# A nanobody against an anti-sigma factor antagonist

The starting design was a nanobody (VHH) of 120 residues, modelled on an anti-sigma factor antagonist from *Saccharomonospora viridis*. All structures and binding effects described here were computed, not measured. Residues are numbered sequentially along each chain, not by an antibody scheme.

Target sequence: MILARVTGELDLLSTPVLQQWIAQHAPRSRSQGFVLDMRDVDFFSAAGLGVLTELADHAAHHGVPWALVADTRIVLRPLYVTGLEQRLPPYRSVVDALDAVRDSVHAA

Starting nanobody: EVQLVESGGGLVQPGGSLRLSCAASGFTYPIYAMAWFRQAPGKEREFVAESVLRGITAYGASVVGRFTMSRDDSKNTVYLQMNSLRAEDTAVYYCAAKTTRNPPGGFPYWGQGTLVTVSS

This is the structural model for those sequences.
Amino acid sequence: MILARVTGELDLLSTPVLQQWIAQHAPRSRSQGFVLDMRDVDFFSAAGLGVLTELADHAAHHGVPWALVADTRIVLRPLYVTGLEQRLPPYRSVVDALDAVRDSVHAA
Amino acid sequence: EVQLVESGGGLVQPGGSLRLSCAASGFTYPIYAMAWFRQAPGKEREFVAESVLRGITAYGASVVGRFTMSRDDSKNTVYLQMNSLRAEDTAVYYCAAKTTRNPPGGFPYWGQGTLVTVSS
């Protein structure tokens, strides 16, 4: 299981890097699972929201358990406005997210 | 000539701390990612931590909360701060890197490793 942490801006310049990282790690093993921690993201664009949508689709397709950690308005507001939080319920702590992913890995 | 040079390994008691460094030199293209892996005797090599361009840092679950990776781009150097060390952290720690021109997949560049021993 992997914890990935994104800091700073999630915009047109940084989203390709995150997309490539997800593509390399997210589909490798359902037994690994991962947590994406976005609590230190301080700018979150439509491109960033698109990357999260792609991640959700990819993880669902490959059966990879994962969880999002977010507790700032910058990330939470776009999630709730678009309804994406229904597919990606945000956890407020890394501990809770790790527990959720671990439980999903064991249940599979 | 591409080189990754690890330093900072040693003997430490359980609960102690160490800071590993990995200095990169000789790269023609920008470094996309630098990572730490470890291998204990008789075990498969295990991912520890990774620093990727544009603010992405990743950790293996076994080290979350205890290890912190940081990066000094001006020196092409990454650090691994290891706190609350346990006996199971005993391993040879390897630095790895890839550039923006390397294909997706594994790391093509590796250091020789630095030994960390956690023992009473």

The binder's CDR2 lay along a target strand, with G55, T57, Y59 and framework residue A61 making backbone hydrogen bonds to target T7, R5, L3 and M1, respectively. Beside the strand, binder Y32, R54, I56 and A58 rested against a helical face bearing target S14, V17, L18, Q20 and W21. Binder E50 hydrogen-bonded to target W21, while K98 and P104 of CDR3 reached target Q24. This design served as the first lead.

## CDR1 and CDR2 against the target's helix and strand

Trial 1 changed R to S at position 54, in CDR2, and was predicted to give a worse binder. Arginine had lain across target L13, S14 and V17, whereas serine reached only V17. Binder I56 gained contact with target W21, but that apparently did not replace the surface covered by arginine's long side chain.

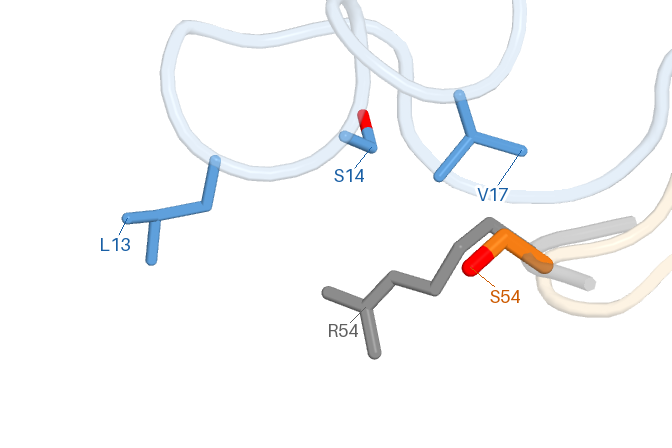
R to S at position 54 beside target L13, S14 and V17, with the old side chain gray, the new one orange and target residues blue. These views use one predicted model apiece and draw its polar contacts as dashes; only those that persist from model to model count as bonds in the text.

Trial 2 changed Y to L at position 32, in CDR1. By the model's reckoning, this variant bound more weakly than the current lead. Tyrosine had rested on target V17 and Q20, which leucine only grazed. In this setting, the shorter side chain probably left a useful contact unfilled.

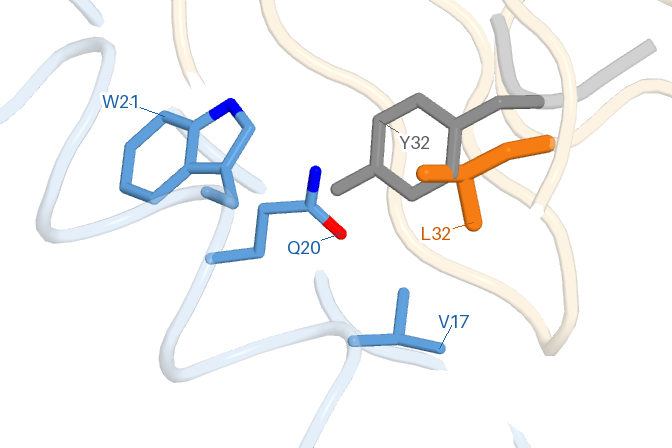
Y to L at position 32, near target V17, Q20 and W21.

Trial 3 changed G to L at position 55, in CDR2. The mutation was classed as affinity-enhancing in the prediction, and the variant became the current lead. Glycine had offered only backbone hydrogen bonds to target T7. Leucine kept the backbone-to-backbone bond and added packing against target V6, S14 and V17, plausibly filling a largely nonpolar space between strand and helix.

The surrounding contacts shifted too. Binder L53, I56 and P104 gained contact with target V17, W21 and Q20, respectively. Binder Y32 drew back from target Q20, and binder R54 left target S14 and V17.

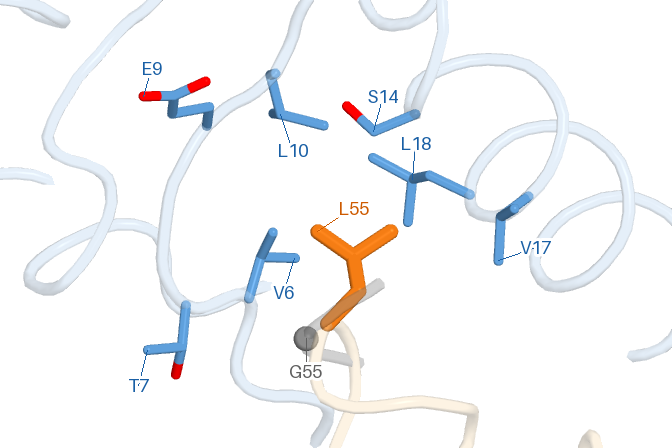
G to L at position 55, among target V6, T7, S14 and V17.

Trial 4 changed L to M at position 55, with essentially no change in predicted engagement of the target. Methionine kept leucine's contacts and also reached target L10, while binder F47 lost contact with target I2. The site seemed to accept either hydrophobic side chain, and leucine stayed in the lead.

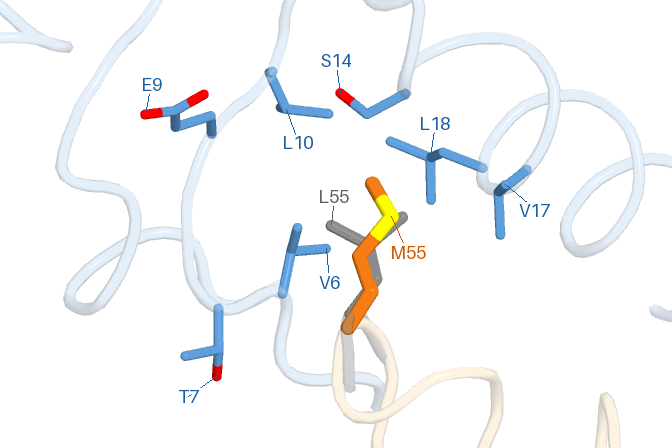
L to M at position 55, among target V6, L10, S14 and V17.

Trial 5 changed Y to P at position 32. According to the prediction, the binder was about as good at holding the target as before, and the mutation was not kept. In this lead, tyrosine only brushed target V17, so little was lost when proline made no lasting contact. Its reduced role may explain the contrast with trial 2.

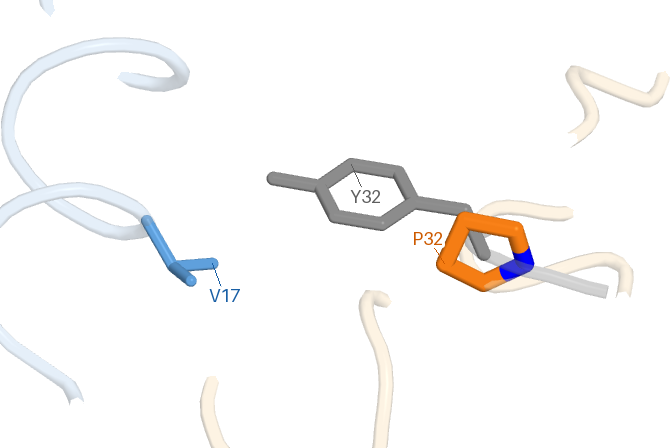
Y to P at position 32, near target V17.

Trial 6 changed L to I at position 53, in CDR2, after which the modelled complex was about equally stable. Both isomers sat against target V17, suggesting that this contact was insensitive to where the side chain branched. The lead retained leucine.

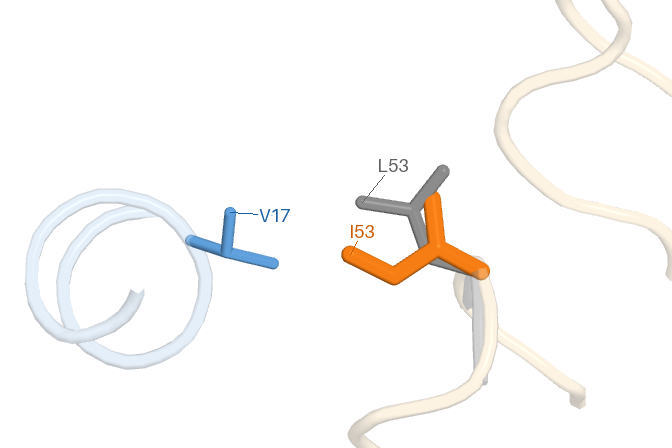
L to I at position 53, beside target V17.

Trial 7 changed L to Q at position 55, and the prediction marked it as probably a poorer binder. Glutamine preserved the backbone bond to target T7 but lost the packing on V6, S14 and V17. Since it is close to the tolerated methionine in size, its polar amide was the likelier problem.

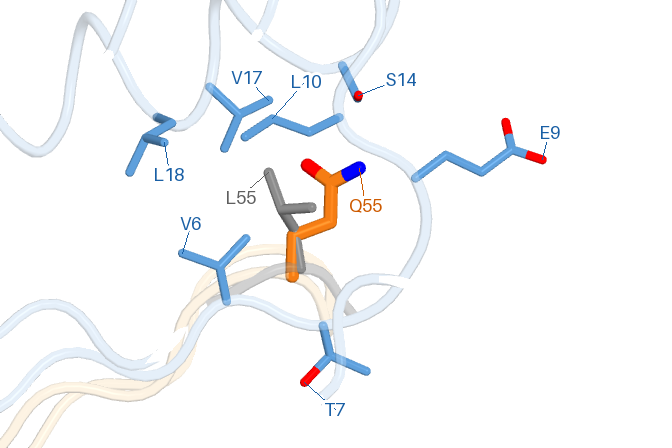
L to Q at position 55, among target V6, T7, S14 and V17.

## Around target Q20, W21, Q24 and H25

Trial 8 changed E to R at position 50, in CDR2. The model judged this variant a far weaker binder than the current lead. Glutamate had hydrogen-bonded to target W21, whose ring NH suits a carboxylate acceptor. Arginine, a donor, instead lay against target H25 and hydrogen-bonded to it. Binder F47 and P104 also lost their contacts with target I2 and Q20, so the added bulk may have disturbed the wider fit.

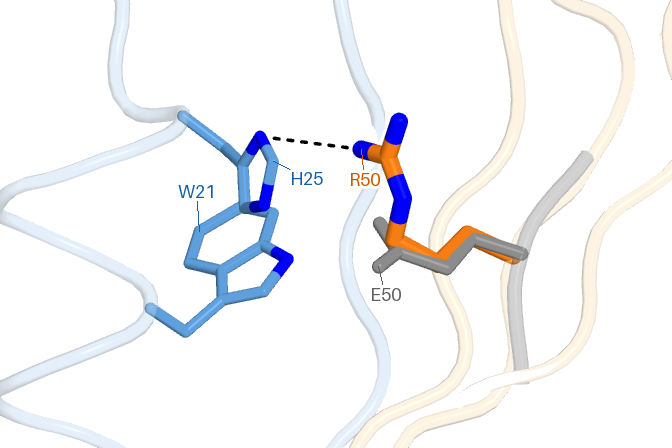
E to R at position 50, beside target W21 and H25.

Trial 9 changed P to G at position 104, in CDR3. It was computed to enhance affinity and was carried into the new lead. Proline had leaned on target Q20, whereas glycine made a backbone hydrogen bond to target Q24. Binder K98 and the backbone of P103 also gained hydrogen bonds to Q24. Glycine has the backbone NH that proline lacks, and much more freedom, which probably let the loop settle around this glutamine.

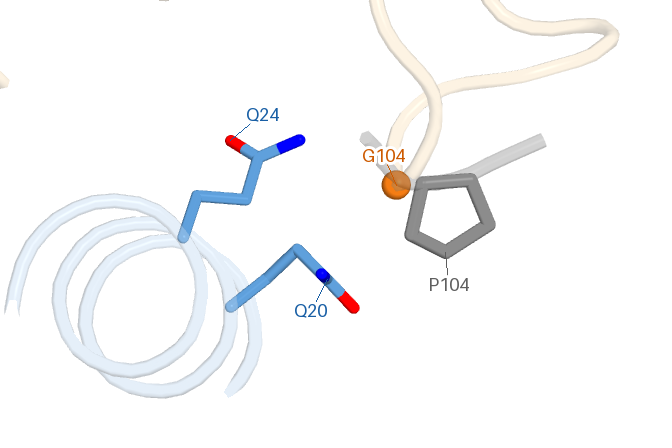
P to G at position 104, near target Q20 and Q24.

Trial 10 changed V to I at position 52, in CDR2, and left predicted engagement about where it was. Valine had scarcely reached target V17 and W21. Isoleucine settled against W21, but binder P103 lost its backbone bond to target Q24. The two effects may have cancelled, and valine was kept.

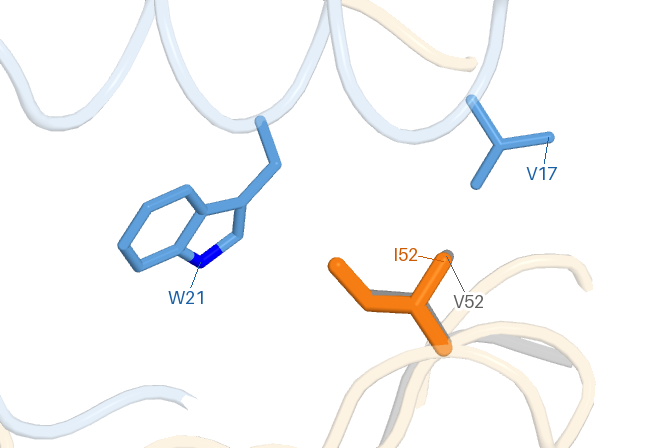
V to I at position 52, near target V17 and W21.

## CDR2 and CDR1 along the helical face

Trial 11 changed L to G at position 55, restoring the original residue, and was predicted to make the binder much worse at holding the target. Backbone bonding to target T7 remained, but the packing on V6, S14 and V17 vanished, as did the contact of binder L53 with V17. Binder R54 gained contact with target L13 and S14, apparently a poor substitute. Leucine thus still seemed important with G104 in place.

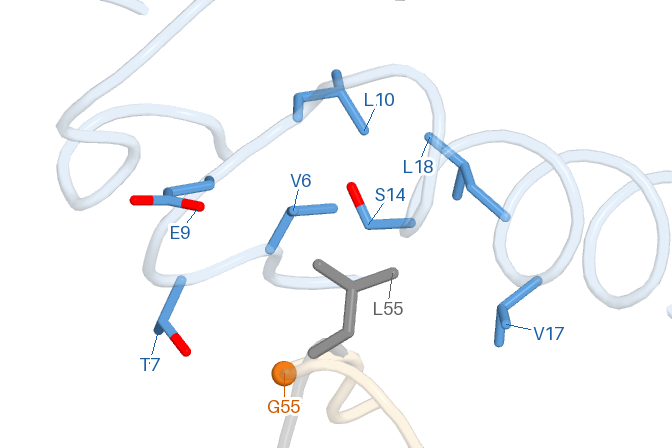
L to G at position 55, among target V6, T7, S14 and V17.

Trial 12 changed E to R at position 50, this time in the lead carrying G104. Following the mutation, the modelled complex was far less stable. Glutamate had been hydrogen-bonded to both target W21 and H25, and arginine engaged only H25. The bonds from binder K98 and P103 to target Q24 also disappeared. Arginine appeared to fit poorly with either version of CDR3, though its charge and size could not be told apart as causes.

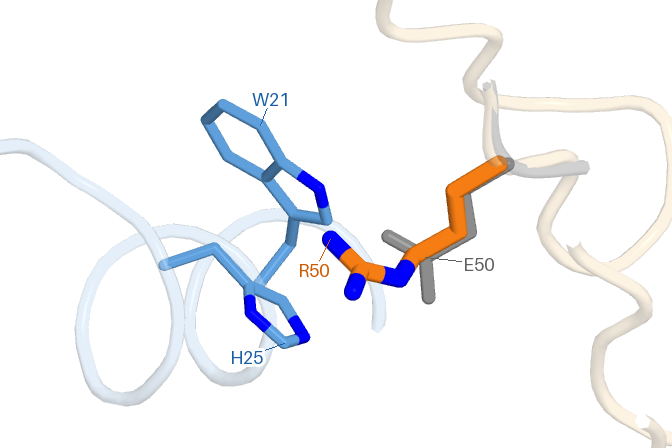
E to R at position 50 in the G104 background, beside target W21 and H25.

Trial 13 changed Y to R at position 32, probably a neutral change according to the model. Tyrosine had only skimmed target V17 and Q20, while arginine lay on V17 and hydrogen-bonded to Q20. In CDR3, binder P103 gained a backbone bond to Q20 and G105 lost one to target Q24. The added contacts brought no evident benefit, and tyrosine stayed.

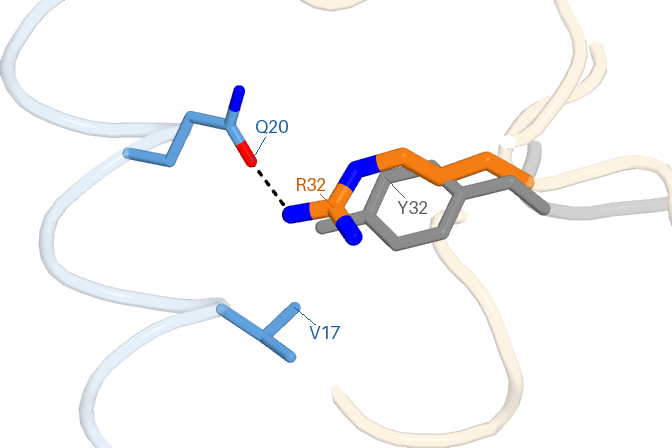
Y to R at position 32, beside target V17 and Q20.

## CDR3 and the strand-pairing stretch of CDR2

Trial 14 changed G to D at position 105, in CDR3. As modelled, the variant bound about as well as the current lead and was not adopted. Glycine's backbone bond to target Q24 gave way to packing by aspartate on the same residue, seemingly an even exchange.

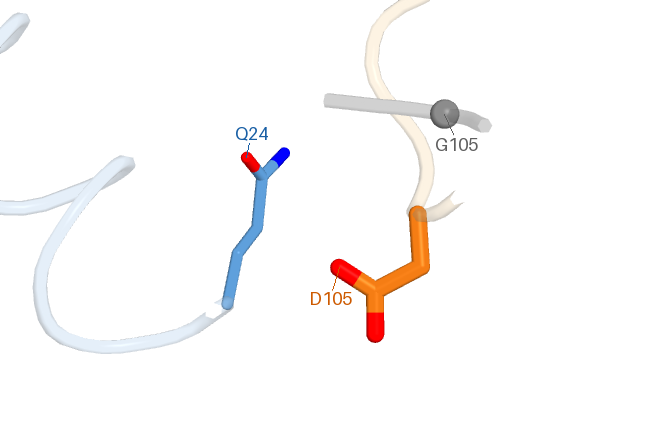
G to D at position 105, beside target Q24.

Trial 15 changed L to R at position 55 and was classed as strongly affinity-reducing in the prediction. Arginine kept the backbone bond to target T7 and formed a salt bridge with target E9, but gave up the packing on V6, S14 and V17. Binder P103 and G104 also lost their backbone bonds to target Q24. A salt bridge at a probably exposed loop seemed unable to replace hydrophobic burial.

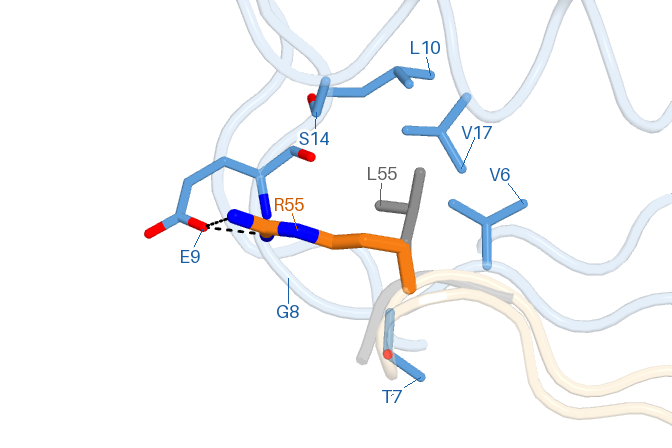
L to R at position 55, among target V6, T7, E9, S14 and V17.

Trial 16 changed P to R at position 103, in CDR3, with little effect on computed engagement. Both residues bonded to target Q24 through the backbone, which may be why the side chain mattered little. Binder G104 lost its own bond to Q24, and the lead kept proline.

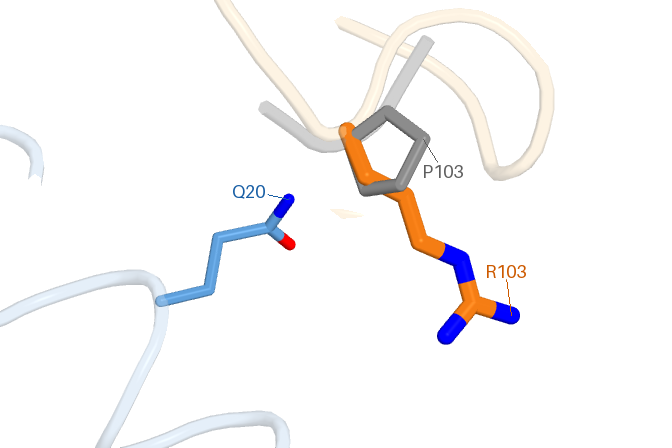
P to R at position 103, near target Q20.

Trial 17 changed Y to H at position 59, in CDR2, and the binder was predicted to hold the target about equally well. Histidine made the same backbone pairing with target L3, a contact that needs no particular ring. Tyrosine remained.

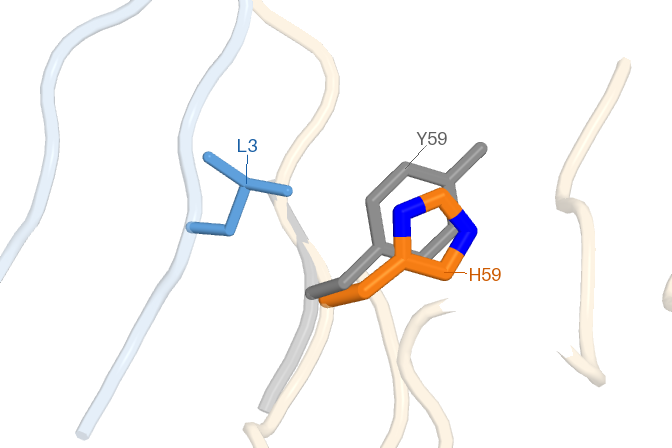
Y to H at position 59, beside target L3.

Trial 18 changed P to N at position 103, after which the complex was computed to be about as stable as before. Asparagine retained the backbone bond to target Q24 and added backbone and side-chain bonds to target Q20, while binder G105 lost its bond to Q24. Such polar contacts compete with water and may have added little, so the lead was unchanged.

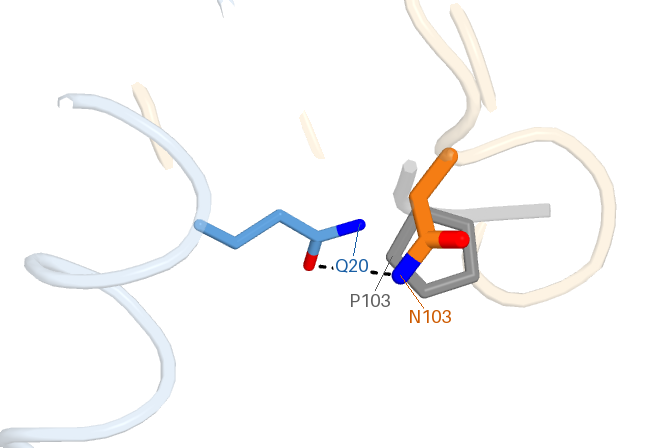
P to N at position 103, beside target Q20.

## The whole interface

The best design was the lead from trial 9, carrying G to L at position 55 and P to G at position 104. It was predicted to bind far better than the starting design, and its interface was modelled with confidence.

Final nanobody: EVQLVESGGGLVQPGGSLRLSCAASGFTYPIYAMAWFRQAPGKEREFVAESVLRLITAYGASVVGRFTMSRDDSKNTVYLQMNSLRAEDTAVYYCAAKTTRNPGGGFPYWGQGTLVTVSS

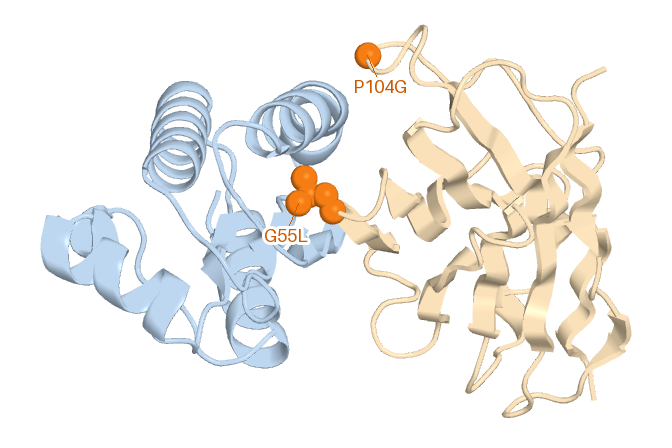
The final complex, with the target pale blue, the binder pale orange and the side chains that differ from the start as orange spheres.

The predictions favored a binder that pairs its backbone with the target from M1 to T7 and places a hydrophobic side chain, leucine or methionine, at position 55 against target V6, S14 and V17. Binder L53, I56 and A58 extended that nonpolar surface across target V17, L18 and W21. Glutamate was favored over arginine at position 50, where it bonded to target W21 and H25. At position 104, glycine was favored over proline, with K98 and the CDR3 backbone hydrogen-bonding to target Q24.

The changes to avoid, by these predictions, were glycine, glutamine or arginine at position 55 and arginine at position 50. Serine at 54 and leucine at 32 were also unfavorable, though tested only in the starting design. In later leads, positions 32, 52, 53, 59, 103 and 105 tolerated the substitutions tried, and extra hydrogen bonds to target Q20 brought no predicted gain.